Antibody variants against a molybdopterin synthase subunit

The target was the molybdopterin synthase sulfur carrier subunit from Pseudomonadota.

Target sequence: MSTKAVTDTVVPASNSNSIKVLFFARLREKMGFSEVNFALSQAVTVADLQVLLGEQYPHFFDLPQPILVAVNQEFAGPEQLIAIGDEVAFFPPVTGG

Starting antibody Fv, numbered sequentially along each chain: VH: QVQLVQSGAEVKKPGASVKVSCKAFGYTFIDHIIHWVRQAPGQGLEWVGWIYPRTGYANYAQKFQGRVTMTRDTSISTAYMELSRLRSDDTAVYYCARHMEGKPAFDIWGQGTMVTVSS VL: DIQMTQSPSSVSASVGDRVTIACRASESIDKLLNWYQQRPGKAPQLLIYAADNLHSGVPSRFSGSGSGTDFTLTINSLQPEDFATYYCQQAHTGTRTFGGGTKLEIK

Co-folded model of the target and the binder:
């Protein structure tokens, strides 16, 4: 079997139907990459994106909690909608509390 | 009690289609991905694909691409797997299984649906 | 696809025995390996997730270990209900691949 079936949480749409997903600090280390273009055919919430990311990239399930999320450089909660073309960043909280 | 309950056994002829249902009880259906896994008589487990009920996104194993469709009806907390152009080697028990929240495993399985494809 | 090889394909053992079942992946899957138990005529049930985490309600006589390509399920002091088929499953990629199974039979 080809590895393409393995990667197919994927892309119902054209290459322009994607978001940029970024991982910082220890999250980047755990994921093994700092960014990926992730295909979406419709808007989803931050919570939905996390489920879909975990299915495509199973190490997402192992990320140390808690995880902060920003959409287009603004902190986002789980109900925030993510549109095609958005940039979504995942990072750990600052520990200097 | 958390459970997945599947539709009853089916007997089909080659070339037909079958649609198996999987109804969720005791948890929020739209929050968990549902996987489908089959097992031919006397054989091991084979992953077919998954659906995320909230969005309807689905992904299929390459072997089944073009023959399988996974859908859901969120109003009755039910996932469906339809397999078309059946052939005798599609004879198997078909399981639905819930993806465990935040973990890479399947924690709740349906009881299985036997699909028999014979002339 | 990542190939998962289980060994042995079957094993005979007695109540009270210690049994070890092996699972090898064709490439590194880190610790993203699950174990399922399937009793005759029943659906599979989760035993261990992510190599070594015991699922809720599973007896402590079950344990898992391994990382990378080589993984082990160990059952200490077998009980009558443990005679079943055991499957490993890789969860490292977006697809899931199961091992061929190990049938544990009463001697």
């Amino acid at each position: 079997m080809s590895t393409k079936a393995v990667t197919d949480t994927v892309v119902p749409a054209s290459n322009s139907n994607s978001i940029k997903v970024l991982f910082f600090a220890r999250l980047r280390e755990k994921m093994g990459f700092s960014e990926v273009n992730f295909a979406l055919s419709q808007a989803v919430t931050v919570a939905d994106l996390q489920v879909l990311l975990g299915e495509q990239y199973p190490h997402f399930f192992d990320l140390p909690q808690p995880i902060l999320v920003a959409v287009n450089q603004e902190f986002a909660g789980p109900e925030q909608l993510i549109a095609i073309g958005d940039e979504v960043a995942f990072f750990p909280p600052v520990t200097g509390g | 009690q958390v459970q997945l309950v599947q539709s009853g056994a089916e007997v089909k002829k080659p070339g037909a289609s079958v649609k198996v249902s999987c109804k969720a009880f005791g948890y929020t259906f739209i929050d968990h991905i549902i996987h489908w896994v089959r097992q031919a008589p006397g054989q091991g487990l084979e992953w077919v694909g998954w659906i995320y009920p909230r969005t309807g996104y689905a992904n299929y194993a390459q072997k089944f691409q073009g023959r399988v469709t996974m859908t859901r009806d969120t109003s009755i907390s039910t996932a469906y797997m339809e397999l078309s152009r059946l052939r005798s080697d599609d004879t198997a028990v078909y399981y639905c299984a819930r993806h465990m929240e935040g973990k890479p495993a399947f924690d709740i399985w349906g009881q299985g649906t036997m699909v028999t494809v014979s002339s | 696809d990542i190939q998962m090889t289980q060994s042995p394909s079957s094993v005979s053992a007695s109540v009270g025995d210690r049994v070890t079942i092996a699972c090898r992946a064709s490439e590194s899957i880190d610790k993203l390996l699950n174990w399922y138990q399937q009793r005759p005529g029943k659906a599979p049930q989760l035993l261990i997730y992510a190599a070594d985490n015991l699922h809720s309600g599973v007896p402590s006589r079950f344990s898992g270990s391994g990382s990378g390509t080589d993984f082990t399920l160990t059952i200490n002091s077998l009980q009558p209900e443990d005679f079943a088929t055991y499957y490993c499953q890789q969860a490292h990629t977006g697809t899931r691949t199961f091992g061929g199974g190990t049938k544990l039979e009463i001697k």

All structures and effects on binding described here came from computation, not from experiment.

The first variant carried p.Thr93Lys in CDR-L3 of VL, where the threonine only grazed target Glu55 and Pro58. The edit was computed to be neutral, and the starting design remained the parent, the best design so far and the basis for comparison. Lysine made similarly faint contact with target Gln56 and Pro58, suggesting that its added charge found no useful partner.

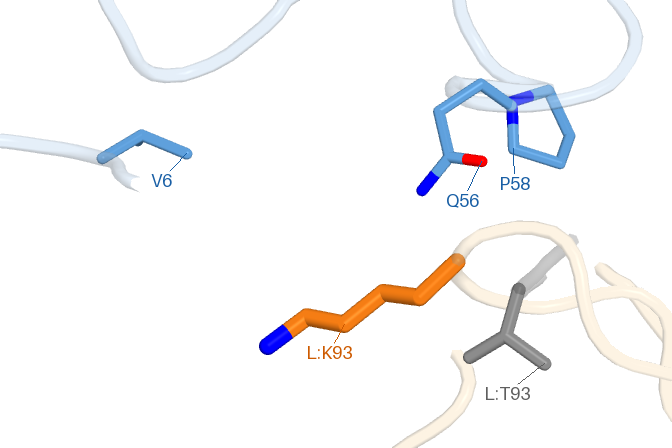
VL p.Thr93Lys near target Gln56 and Pro58, with the old side chain in gray, the new one in orange and target residues in blue. Dashes in these pictures mark polar contacts in a single prediction; the text counts only contacts that most of the models share.

In CDR-H2, VH p.Arg54Asp replaced an arginine that formed a salt bridge with target Asp48. This charge reversal was computed to be unfavorable. The variant could not be placed reliably on the target, so its contacts were unknown, but exchanging an attractive pair for neighboring carboxylates would be expected to weaken binding.

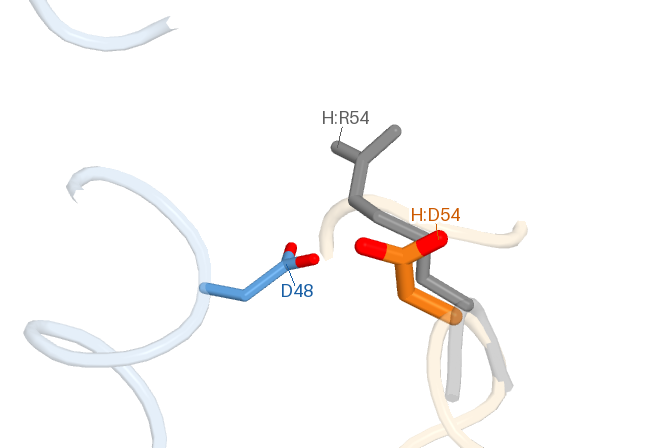
VH p.Arg54Asp beside target Asp48, with the variant laid onto the parent's pose.

The same loop was edited by VH p.Tyr57Lys. The tyrosine hydrogen-bonded to the backbone of target Ser41 and Gln42 and rested against Gln42 and Leu52. Lysine was computed to be unfavorable, and no dependable binding geometry emerged. A flexible, charged chain was probably a poor substitute for a ring that could cover a leucine while presenting a hydroxyl to a target loop.

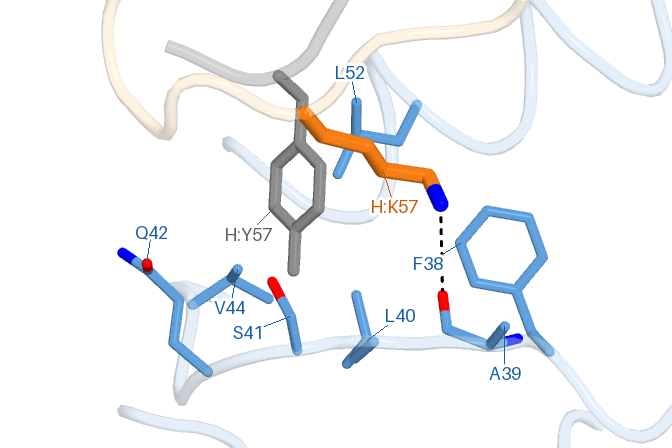
VH p.Tyr57Lys with target Leu40, Ser41, Gln42, Val44 and Leu52.

In CDR-H1, VH p.Ile33Thr changed an isoleucine that lay against Val51 and Glu55 on a target helix. The edit was computed to be strongly favorable, and this variant became the parent. Threonine gave up the Val51 contact but stayed against Glu55 and hydrogen-bonded to it, while VL Arg96 gained a hydrogen bond to that glutamate's backbone. The likely benefit was that a partly enclosed carboxylate now had a hydroxyl beside it in place of hydrocarbon.

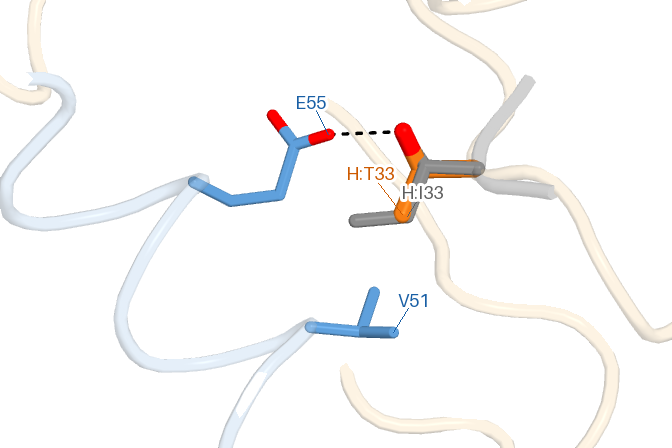
VH p.Ile33Thr beside target Val51 and Glu55.

Next, VH p.Tyr57Trp enlarged the ring at position 57. In the new parent, the tyrosine touched target Leu40, Ser41, Gln42, Val44 and Leu52, with hydrogen bonds to the Ser41 side chain and the backbone of Ser41 and Gln42. The result was computed to be unfavorable. The antibody shifted, tryptophan settled against target Ala39, Leu40 and Leu52 without those bonds, and the backbone of VH Thr55 lost its hydrogen bond to target Gln42. Aromatic character alone seemed insufficient without tyrosine's shape and hydroxyl.

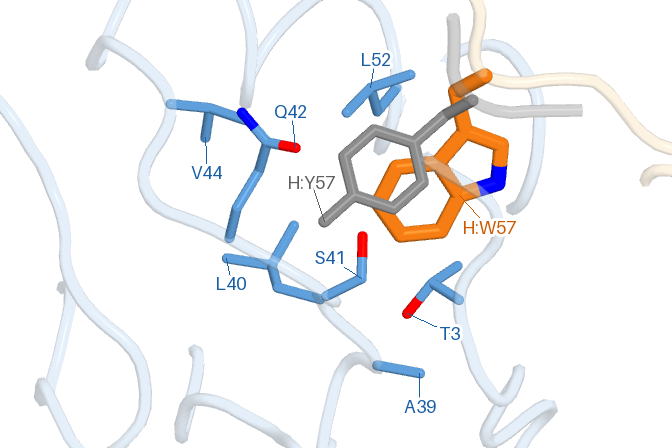
VH p.Tyr57Trp with target Ala39, Leu40, Ser41, Gln42 and Leu52.

In CDR-L3, VL p.Arg96Tyr replaced an arginine that held target Glu55 through a salt bridge and a hydrogen bond to its backbone. Tyrosine here was computed to be unfavorable. It hydrogen-bonded to both the side chain and the backbone of the glutamate, so the penalty probably reflected the missing positive charge.

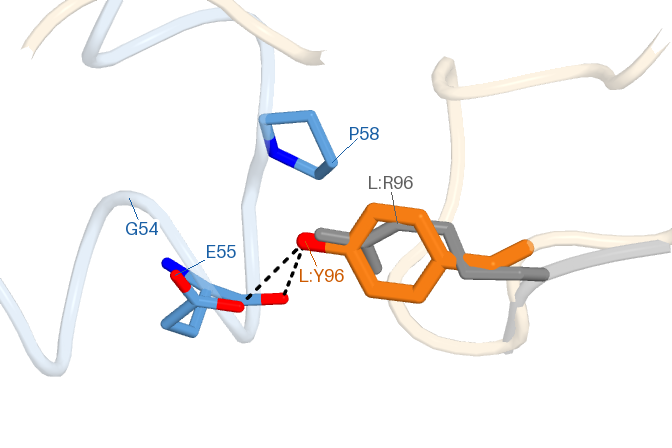
VL p.Arg96Tyr near target Gly54, Glu55 and Pro58.

The CDR-L1 edit VL p.Leu32Met altered a leucine that leaned on target Pro58 and His59. It was computed to be favorable and was carried forward alongside VH Thr33. Methionine touched the same residues, so the contacts did not explain the gain. Its unbranched, more flexible chain may have fitted the rings more comfortably.

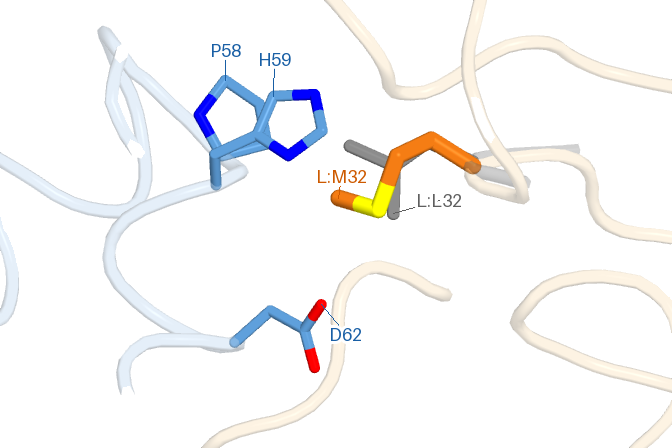
VL p.Leu32Met near target Pro58, His59 and Asp62.

With VH p.Thr33His, an imidazole replaced the threonine that touched and hydrogen-bonded to target Glu55. The change was computed to be strongly unfavorable, and the model gave no trustworthy arrangement of the complex. Histidine can also donate hydrogen bonds, but its ring may have been too bulky. Taken with the isoleucine comparison, this suggested a site suited to a side chain both small and polar.

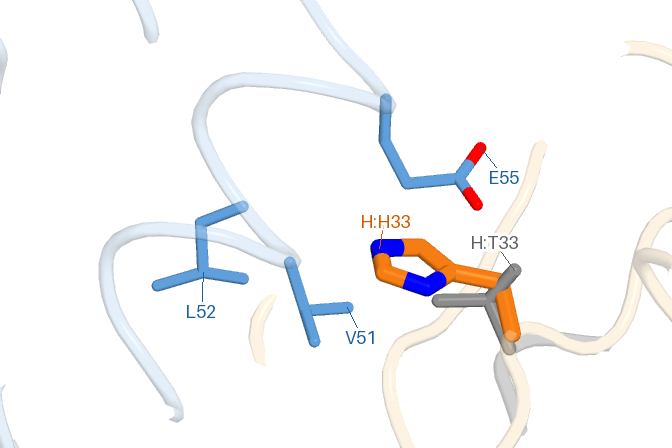
VH p.Thr33His laid onto the parent's pose, with target Val51, Leu52 and Glu55.

Back in CDR-H2, VH p.Tyr52Thr removed a tyrosine that hydrogen-bonded to target Asp48 and lay across Asp48, Val51 and Leu52. This variant was computed to be unfavorable by a large margin. Threonine reached only Leu52, the antibody moved, and VL Arg96 lost its salt bridge to target Glu55 and its bond to that residue's backbone. The broad ring apparently helped to seat the antibody on the helix.

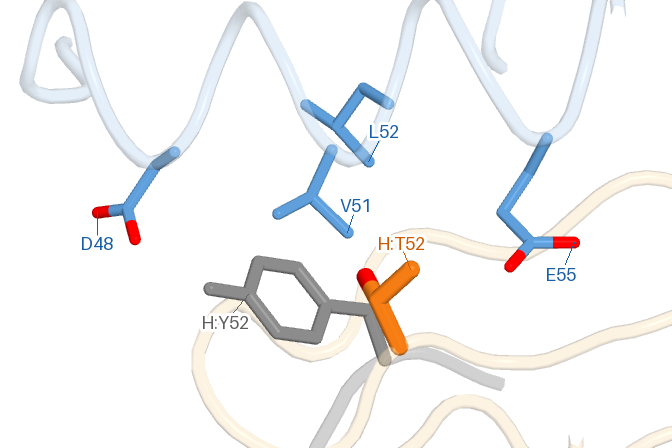
VH p.Tyr52Thr with target Asp48, Val51, Leu52 and Glu55.

The edit VH p.Arg54Val put a short, nonpolar residue in place of the arginine paired with target Asp48. It was computed to be unfavorable. Valine scarcely reached the aspartate, and VL Arg96 again lost its hold on the side chain and backbone of target Glu55. Since neutral and acidic replacements both fell short, the arginine's salt bridge itself appeared to matter.

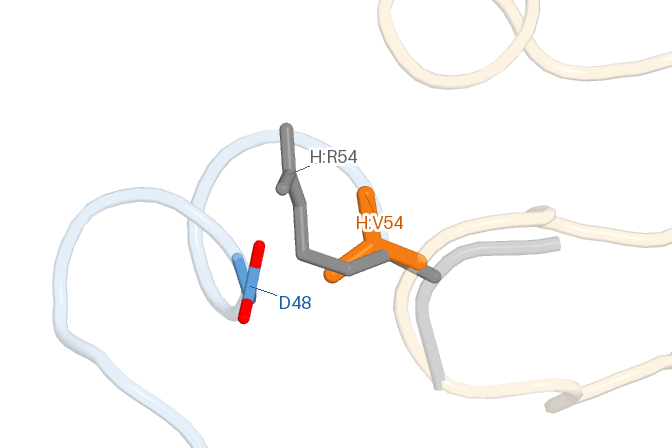
VH p.Arg54Val beside target Asp48.

In CDR-H1, VH p.His35Asn exchanged a histidine that hydrogen-bonded to target Glu55 for a smaller amide. The exchange was computed to be unfavorable. Asparagine kept the hydrogen bond, but VL Arg96 lost its salt bridge and its bond to the glutamate's backbone. Histidine may have held the glutamate in a better position for its other partners.

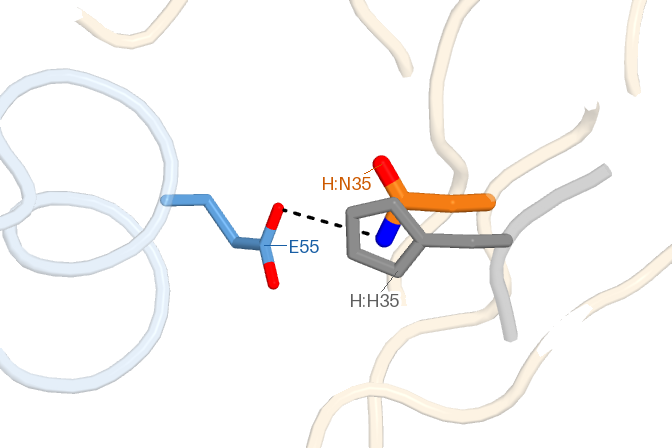
VH p.His35Asn beside target Glu55.

In CDR-H3, VH p.His99Tyr changed a histidine that hydrogen-bonded to target Glu55 and sat against Glu55 and Phe61. The larger ring was computed to be unfavorable. Tyrosine still touched the glutamate but lost the hydrogen bond and the Phe61 contact. The antibody also shifted, and VH Tyr57 traded its bonds to target Ser41 and Gln42 for contact with Phe38 and a bond to the Ala39 backbone. The rigid phenol probably could not fit without displacing its surroundings.

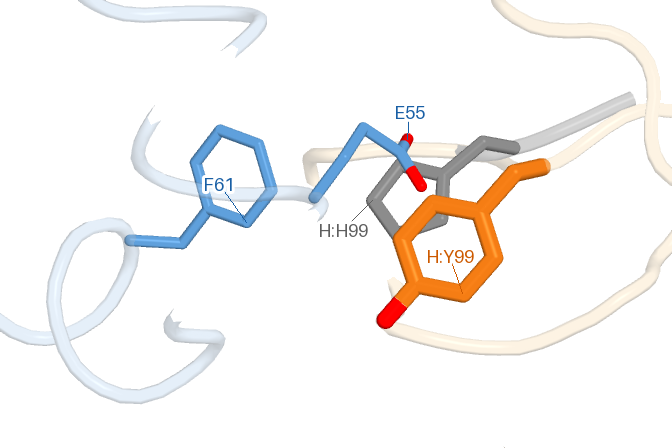
VH p.His99Tyr with target Glu55 and Phe61.

Another variant carried VH p.Ala58Ser, at a CDR-H2 alanine with no persistent target contact. Its effect was computed to be neutral, and the parent was retained. Serine likewise made no lasting contact, so its hydroxyl presumably had nothing on the target to engage.

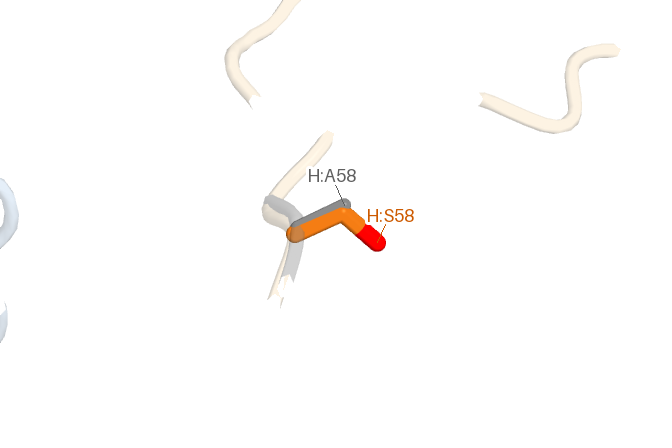
VH p.Ala58Ser, with no target residue near enough to be drawn.

The edit VH p.Ala58Gly removed the methyl group from that same noncontacting alanine. It too was computed to be neutral and was not kept. Although the antibody changed position, glycine formed no stable contact, consistent with a site that contributed little directly.

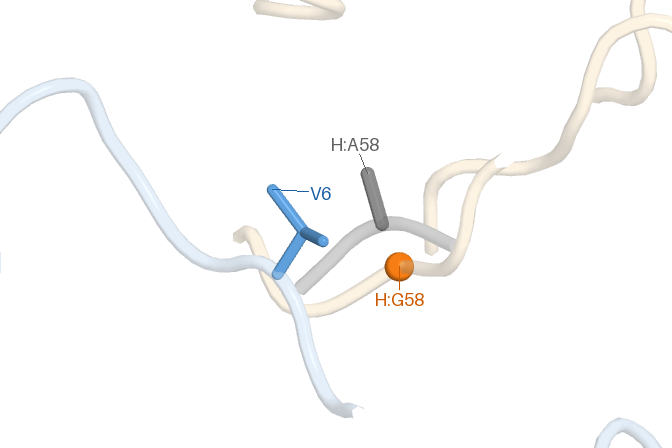
VH p.Ala58Gly with target Val6.

In VH p.His99Arg, a long, positively charged chain replaced the histidine that bonded to target Glu55 and touched Phe61. Arginine was computed to be favorable, and the variant became the parent. It kept contact with both residues and formed a salt bridge with Glu55, while VH Pro104 gained contacts with target Pro58 and Phe61. Unlike tyrosine, arginine could probably bend to fit the space while complementing the glutamate's charge.

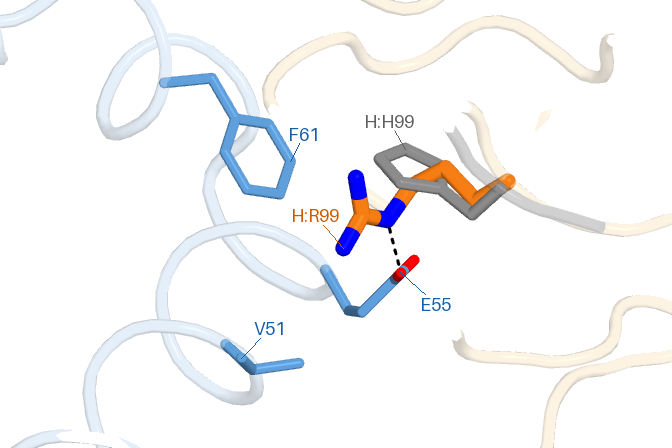
VH p.His99Arg with target Val51, Glu55 and Phe61.

On this parent, VH p.His35Asn was tried again, the histidine still being hydrogen-bonded to target Glu55. Once more it was computed to be unfavorable. Asparagine preserved the bond, and this time no losses appeared elsewhere, leaving the penalty unexplained by contacts. The earlier disruption of VL Arg96 was thus unlikely to be the whole explanation, and histidine's size or bonding geometry may have mattered in both settings.

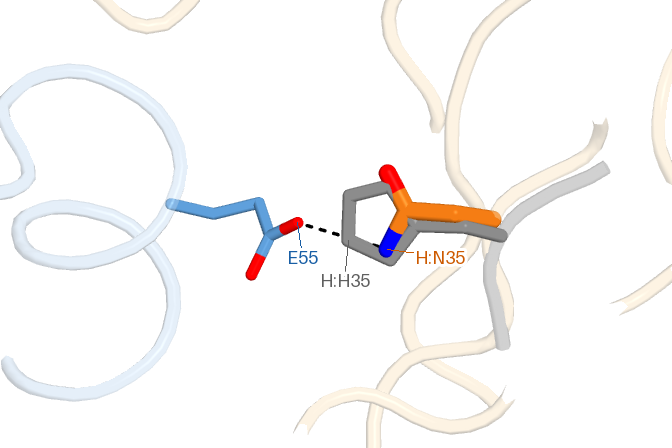
VH p.His35Asn and target Glu55.

The best design overall combined VH p.Ile33Thr, VH p.His99Arg and VL p.Leu32Met. It was computed to be far more favorable than the start, and its interface was predicted with confidence.

Final sequence: VH: QVQLVQSGAEVKKPGASVKVSCKAFGYTFIDHTIHWVRQAPGQGLEWVGWIYPRTGYANYAQKFQGRVTMTRDTSISTAYMELSRLRSDDTAVYYCARRMEGKPAFDIWGQGTMVTVSS VL: DIQMTQSPSSVSASVGDRVTIACRASESIDKMLNWYQQRPGKAPQLLIYAADNLHSGVPSRFSGSGSGTDFTLTINSLQPEDFATYYCQQAHTGTRTFGGGTKLEIK

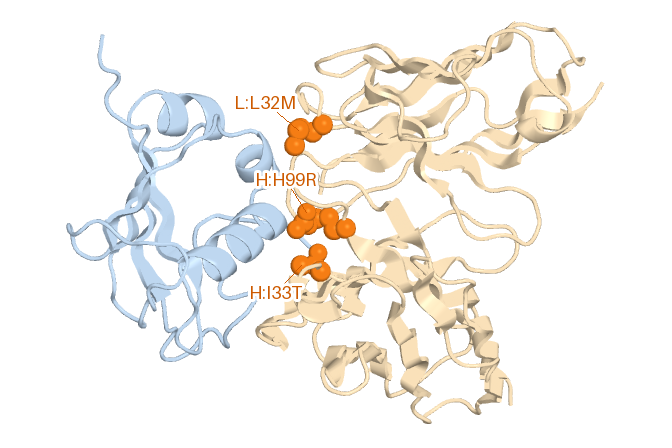
The whole final complex, with the target in pale blue, the antibody in pale orange and side chains that differ from the start as orange spheres.

Above all, the predictions favored surrounding target Glu55 with hydrogen-bond donors and positive charge: a small hydroxyl-bearing residue at VH Thr33, an imidazole at VH His35, and salt bridges from VH Arg99 and VL Arg96. Target Asp48 was best served in a similar way, by the charge of VH Arg54 and the hydroxyl of VH Tyr52.

Around these acids, the favored interface relied on close packing. VH Trp50, Tyr52 and Tyr57 covered target Leu52, with Tyr57 also bonding to the target loop at Ser41 and Gln42. Methionine was preferred to leucine at VL position 32, against target Pro58 and His59. VL His92 and Gly94 added hydrogen bonds to target His59 and Gln56, respectively, although they, like VH Trp50, were never varied.

The edits at VH position 58 and VL position 93 made little difference. The predictions argued against removing the arginines that faced the acids, replacing VH Tyr52 or Tyr57, shrinking VH His35 to asparagine, or crowding target Glu55 with isoleucine or histidine at VH position 33 or tyrosine at VH position 99.